Interviewer: Which surface of the target does the binder cover?

Designer: The target is an acyl-CoA thioesterase from Desulfobacteraceae. The binder, a 77-residue minibinder, lays its fourth strand along an exposed target strand and its first helix across a neighboring helix and loop. All structures and binding effects here are computed predictions, not laboratory measurements.

Interviewer: The target sequence is: MMIQTMKLIKRVNFEDCDPFSHLNNAQYLNYFLNAREEQLRTHKVLNIFEHSRKTGNSWAVISHDIRYMKPALLGEELEIWSRMLTFDTLRNLVEFVMVNPENGQLKAMMHTQFAYFSIRDAKPAKPDENLVRLFGEIALFPGTPLYSIKMEDRLKAVKQEILSES

The starting binder, our first template, is: SDEDALELAESVAMHAFRLFDEYGNDPIAVEIIKFDRDGNVVEVDIVLRFKSGDDEYSIYFNIEFNGDSARIRIYFQ

Predicted starting complex, target first:
Amino acid sequence: MMIQTMKLIKRVNFEDCDPFSHLNNAQYLNYFLNAREEQLRTHKVLNIFEHSRKTGNSWAVISHDIRYMKPALLGEELEIWSRMLTFDTLRNLVEFVMVNPENGQLKAMMHTQFAYFSIRDAKPAKPDENLVRLFGEIALFPGTPLYSIKMEDRLKAVKQEILSES
Amino acid sequence: SDEDALELAESVAMHAFRLFDEYGNDPIAVEIIKFDRDGNVVEVDIVLRFKSGDDEYSIYFNIEFNGDSARIRIYFQ
């Protein structure tokens, strides 16, 4: 019912590239994380900054697993996808995809685990019932353990998804 | 390359730094505590130290980079 895969277009900026005009490997993380914040807000799923202001709580990154495939190039327009794959009582697993929508070239894929945190107290916090309900509505595979989702399986699935859209 | 791994580590540390700084936590130090290369794999460990009120806390970052993949693990202690 609620949107699960959110997408936006981002052009590779000059200042974000290495001397070979490729998007810098560290900037992939910035592009992905900024895209999810914007996607959640513009699709009215969650305003992370407003949530933090009201509660003092937000999400902290626990891990990234990123695969770089084709380099994203200076001036290239990218489509960035984000979606929650699953969650448990401690963590959310989010998948990011970066693809050139004109030619279907997969540039990178990232899995990030987030934990809910009291920023004021610098320690874990428990999501309330409304947040847990939201997670259940936006996750692709609710109830699936995080450890059972393998990057390689997801990579195959994403490649097929891209092919089916072209 | 060693430079790509260090840039990735710095970026991850700066994102964490900005998150906690905006909520009144004071950063004290950023240190590379391990840099190791084993063949094509570079491993970087970084510690970011900060204050939350009267308490000191550390965030530890472990980054493994091999050129076409990276794995970052972040520990709050």
């Amino acid at each position: 019912m609620m949107i699960q895969t959110m997408k936006l277009i981002k052009r590779v900026n000059f200042e974000d590239c290495d001397p070979f005009s490729h998007l810098n490997n560290a900037q992939y993380l910035n592009y992905f994380l900024n895209a999810r914040e914007e996607q959640l807000r513009t699709h009215k799923v969650l305003n992370i900054f407003e949530h933090s202001r009201k509660t003092g709580n937000s999400w902290a990154v626990i891990s990234h697993d990123i695969r770089y495939m084709k380099p994203a190039l200076l001036g290239e327009e990218l489509e960035i996808w984000s979606r929650m794959l699953t969650f448990d009582t401690l963590r959310n697993l989010v998948e990011f995809v970066m693809v050139n929508p004109e030619n279907g070239q997969l540039k990178a894929m990232m899995h990030t685990q987030f934990a809910y945190f009291s920023i004021r107290d610098a320690k874990p916090a428990k999501p309330d019932e409304n947040l847990v309900r939201l997670f259940g509505e936006i996750a692709l595979f609710p109830g699936t353990p995080l450890y059972s989702i393998k990057m390689e399986d997801r990579l195959k699935a994403v490649k097929q998804e891209i092919l089916s859209e072209s | 390359s060693d430079e790509d791994a260090l840039e990735l580590a710095e970026s991850v540390a700066m994102h964490a730094f900005r998150l906690f700084d905006e909520y009144g936590n004071d950063p004290i130090a950023v240190e590379i505590i391990k840099f190791d290369r084993d063949g094509n794999v570079v491993e970087v460990d970084i510690v970011l130290r900060f204050k939350s009120g009267d308490d000191e806390y550390s965030i530890y970052f472990n980054i493994e980079f091999n050129g076409d993949s990276a794995r970052i693990r972040i520990y709050f202690q």

What happens with S52Q, I72H and R73Q?

Designer: They are computed to be strongly unfavorable. Binder Ile72, in strand 4, pairs backbones with target His64 and rests against it, while binder Ser52 and Arg73 contribute little contact. The variant has no reliable placement. A polar ring at 72 may disturb strand pairing, but no mutation is isolated.

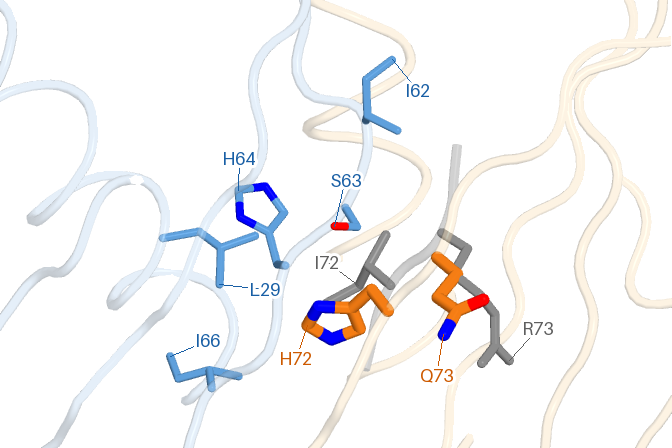
I72H and R73Q near target Ile62, Ser63 and His64, with old side chains gray, new ones orange and target residues blue. Throughout, dashed lines are the polar contacts of just the one model drawn; the text follows the consensus of the predictions, so the two can differ.

Interviewer: What about E7Q with H15I, in the first helix?

Designer: This pair is also computed to be strongly unfavorable. Binder Gln7 keeps the hydrogen bond to target Asn24. Binder His15 packs and hydrogen-bonds with target Asn30, which isoleucine only grazes. That loss may matter, as may removing the charge at 7.

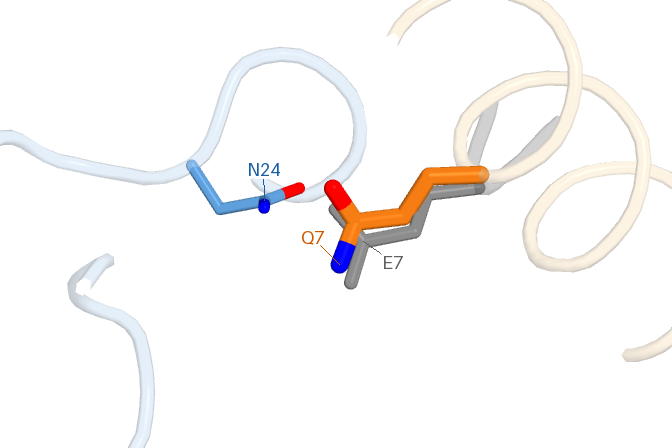
E7Q beside target Asn24.

Interviewer: And E7D, F50I and A70E?

Designer: The computed effect is very unfavorable, leaving no dependable binding arrangement. Aspartate shortens the reach toward target Asn24, and glutamate adds bulk and charge where binder Ala70 pairs backbones with target Ile66. Binder Phe50, in strand 2, has no lasting target contact but might support the fold. Any could be responsible.

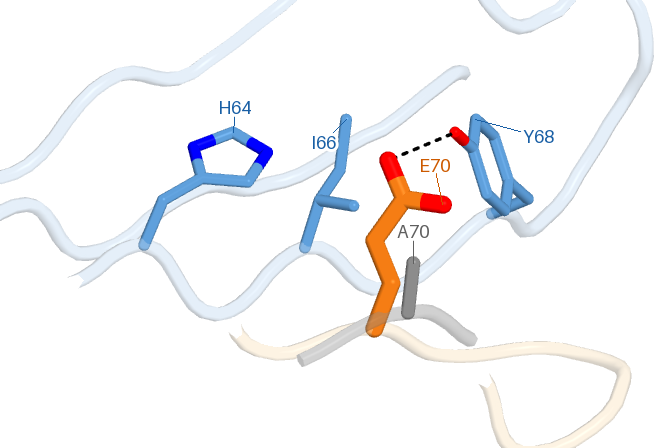
A70E near target His64, Ile66 and Tyr68.

Interviewer: How do L8M, Y23L and F65N fare?

Designer: They are computed to be unfavorable. In the binder's helix, Met8 keeps target Ala26 but trades Leu29 for Asn25 and Tyr68. Loop residue Leu23 still touches target Ile119 but cannot make tyrosine's hydrogen bond to target Ser52. In strand 3, Asn65 gives up packing on target Asn25, and binder Phe76 also loses target Phe117. The cost may be shared.

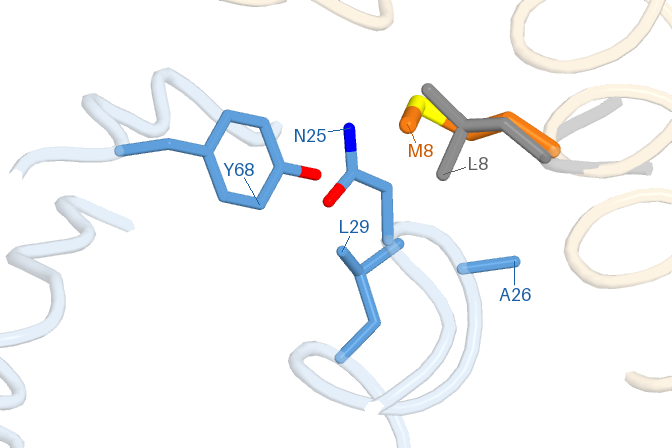
L8M among target Asn25, Ala26, Leu29 and Tyr68.

Interviewer: Suppose we take F20V, D68Y and S69V.

Designer: That combination is computed to be highly unfavorable. In the template, helix residue Phe20 covers target Ile119 and Ala122, Asp68 pairs backbones with target Tyr68, and Ser69 leans on target Arg67. The variant cannot be placed with confidence, perhaps because valine covers less hydrophobic surface or the turn into strand 4 is disturbed.

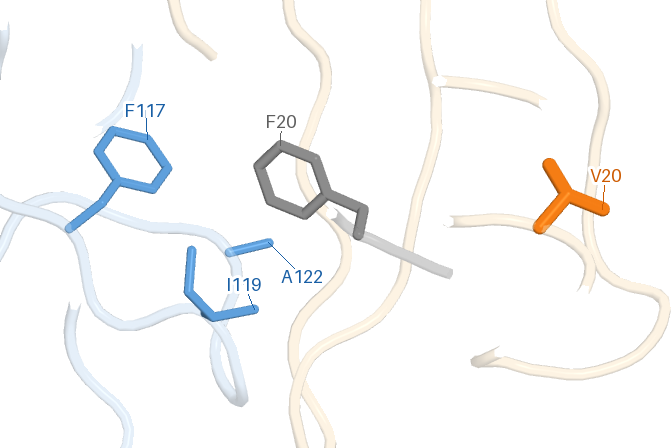
F20V overlaid on the earlier pose, with target Phe117, Ile119 and Ala122.

Interviewer: What does L19F do alone?

Designer: It is computed to be favorable and becomes the template. In the binder's helix, Leu19 touches target Ala60 and Ile119, whereas Phe19 lies against Ser58 and Ile119. The broader ring probably fills the space between the target's strand and loop better.

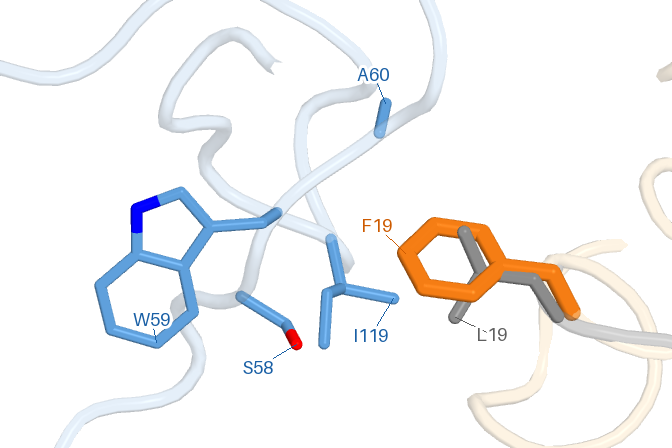
L19F among target Ser58, Trp59, Ala60 and Ile119.

Interviewer: Then Y57R, R71K and F76Y?

Designer: Together they are computed to be favorable, and all carry forward. In binder strand 3, Tyr57 only brushes target Asp121, but Arg57 hydrogen-bonds to the backbone of Asp121 and Ala122 and packs against Lys123 despite their like charges. In strand 4, Tyr76 keeps target Ala60 and Phe117, adds Ile62, and hydrogen-bonds to the Val61 backbone. Binder Lys71, like arginine, sits against target Asp65 near Arg67. The new hydrogen bonds plausibly help, though credit cannot be divided.

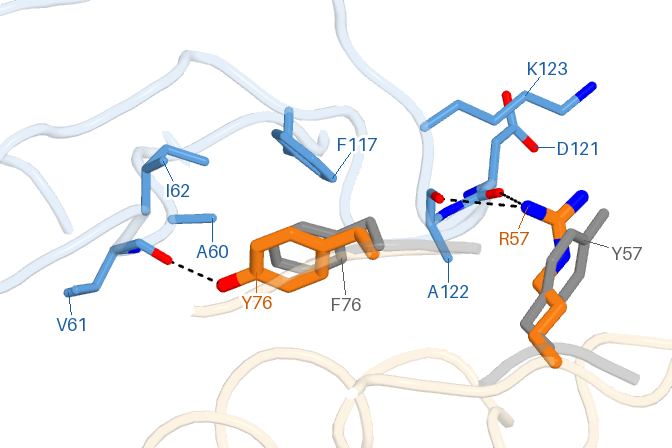
F76Y and Y57R with target Ala60, Val61, Ile62, Phe117 and Asp121 to Lys123.

Interviewer: What about I72V?

Designer: It is computed to be about neutral, so the template stays. Binder Val72 preserves both backbone pairing and packing with target His64, with small contact shifts elsewhere. Either branched hydrophobic residue seems to suit this strand position.

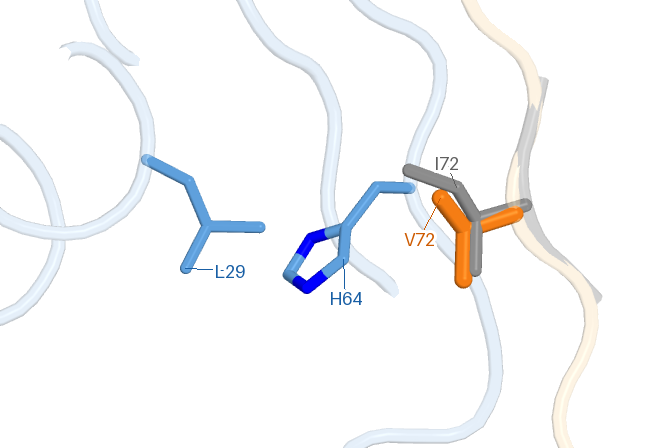
I72V near target Leu29 and His64.

Interviewer: And the loop mutations Y23H and D68E?

Designer: These are computed to be favorable and enter the template. Binder His23 loses tyrosine's contact with target Ile119, Glu68 keeps the backbone bond to target Tyr68, and binder Arg57 gains packing on target Ala122. Those changes do not clearly explain the gain.

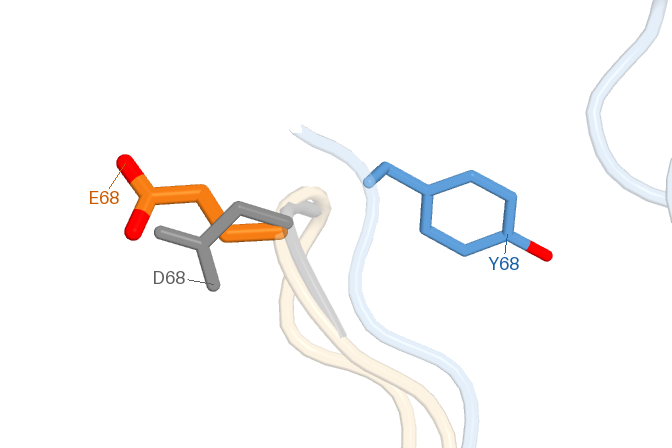
D68E beside target Tyr68.

Interviewer: What follows from F19L, R57K and K71R?

Designer: The result is computed to be strongly unfavorable, and the binder sits differently. Binder Phe19 now spans target Ser58, Trp59, Ala60, Phe117 and Ile119, but Leu19 lands on Ala26 and Gln27. Binder Lys57 loses its hold on the target loop, while Arg71 forms a salt bridge with target Asp65. Since L19F helps alone, reversing it probably contributes.

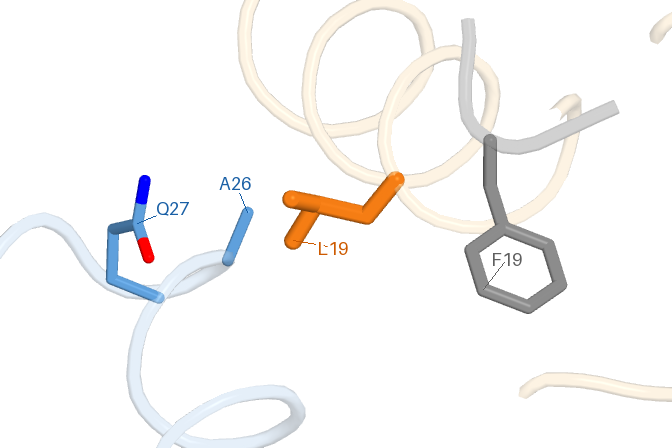
F19L with target Ala26 and Gln27, the old binder overlaid on the new pose.

Interviewer: How about E22F with F65Y?

Designer: The pair is computed to be unfavorable. Binder loop residue Glu22 grazes target Ile119, and Phe22 finds no lasting partner. Binder Tyr65 replaces packing on target Asn25 with a hydrogen bond, while Arg57 slips off target Ala122.

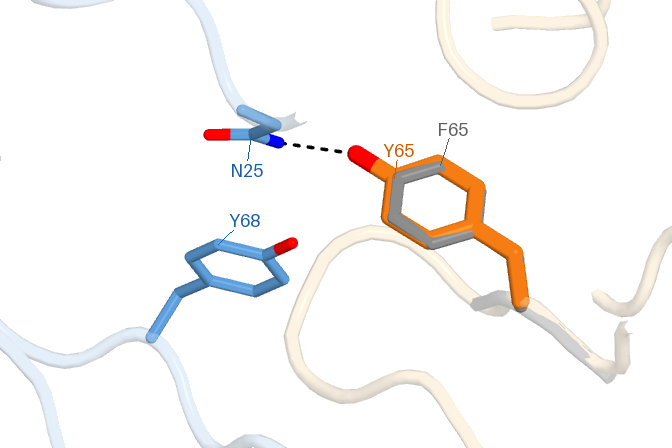
F65Y near target Asn25 and Tyr68.

Interviewer: And F65Y by itself?

Designer: Its computed effect is roughly neutral, and it is not kept. The same hydrogen bond to target Asn25 forms, apparently an even exchange for packing. That points toward E22F as the previous trial's burden.

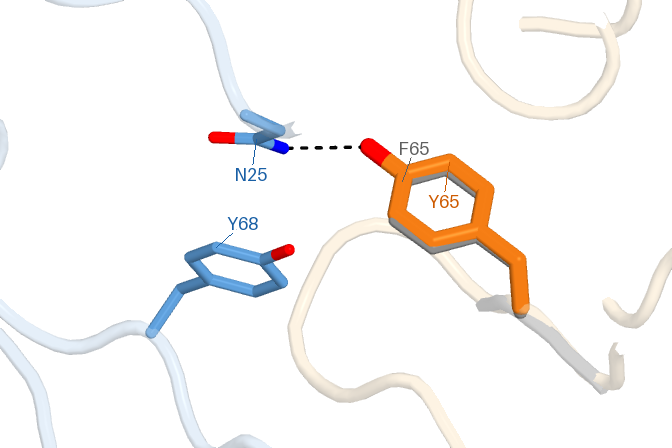
F65Y alone, with target Asn25 and Tyr68.

Interviewer: What does S52D do?

Designer: It is computed to make little difference, so the template stands. In binder strand 2, serine and aspartate both only skim target Arg120. The added negative charge is probably too peripheral to help.

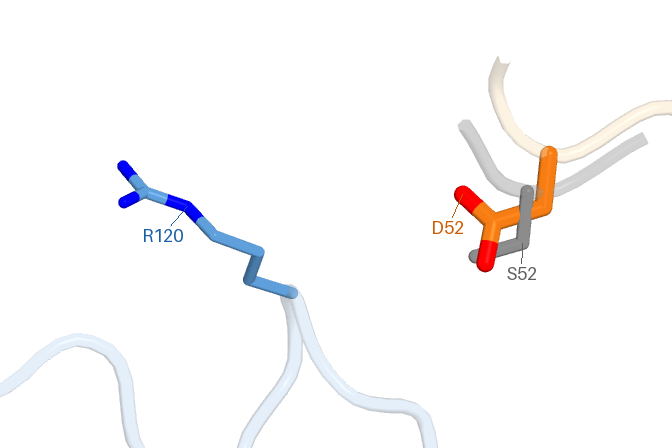
S52D near target Arg120.

Interviewer: And E22F on its own?

Designer: It is computed to be unfavorable. Binder Phe22 reaches target Phe49, and binder His15 and His23 gain contacts with target Asn30 and Ile119. But binder Phe19 and Phe20 both lose target Phe117, so the new ring may gain peripheral contact at the expense of central packing.

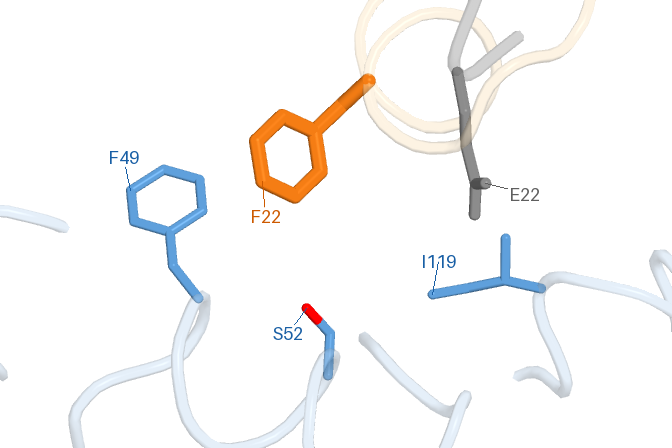
E22F near target Phe49, Ser52 and Ile119.

Interviewer: What about H15R, E22F and N25F together?

Designer: They are computed to be about neutral and are not adopted. Binder Arg15 keeps histidine's packing on target Leu33 and adds hydrogen bonds to Asn30 and Asn34. In the binder loop, Phe22 has no stable partner, and Phe25, replacing an uninvolved asparagine, just brushes target Ile119. Binder Phe19 loses target Trp59 and Ala60. Arginine's bonds may offset the cost of E22F, but this trial cannot establish that.

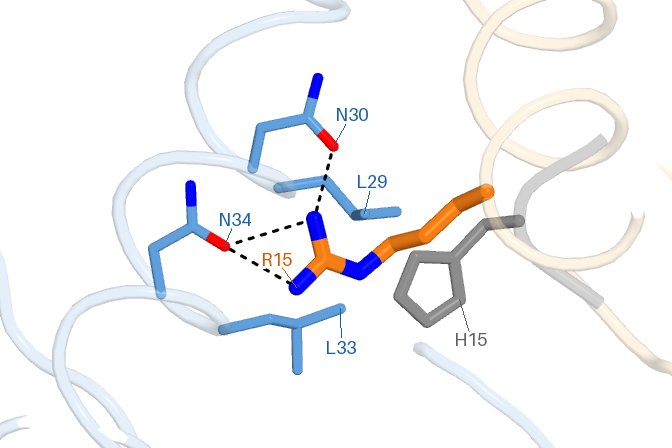
H15R with target Leu29, Asn30, Leu33 and Asn34.

Interviewer: Which design comes out best overall?

Designer: The template carrying L19F, Y23H, Y57R, D68E, R71K and F76Y. Against the start it is computed to be strongly favorable, with a confidently predicted interface.

Its sequence is: SDEDALELAESVAMHAFRFFDEHGNDPIAVEIIKFDRDGNVVEVDIVLRFKSGDDERSIYFNIEFNGESAKIRIYYQ

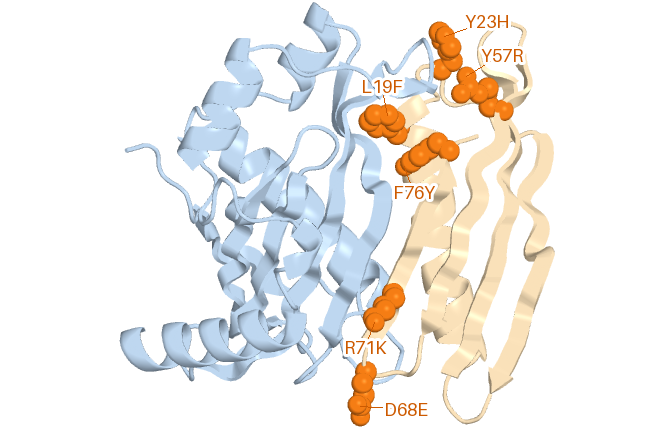
The final complex, with the target pale blue, the binder pale orange and side chains that differ from the start as orange spheres.

Interviewer: What does this target want from a binder?

Designer: The predictions favor backbone pairing from binder positions 68, 70, 72 and 74 to target Tyr68, Ile66, His64 and Ile62, with isoleucine or valine at 72. They favor binder Phe19, Phe20 and Tyr76 around target Phe117, with the best individual evidence for Phe19. Binder Arg57 and Tyr76 also supply hydrogen bonds to the target's backbone.

On the target's helical side, the preferred design keeps binder Glu7 by Asn24, Leu8 on Ala26 and Leu29, His15 on Leu33, and an aromatic ring at 65 by Asn25. The predictions discourage phenylalanine at 22 and, less certainly because mutations come in groups, smaller side chains at 19 or 20, histidine at 72 and glutamate at 70.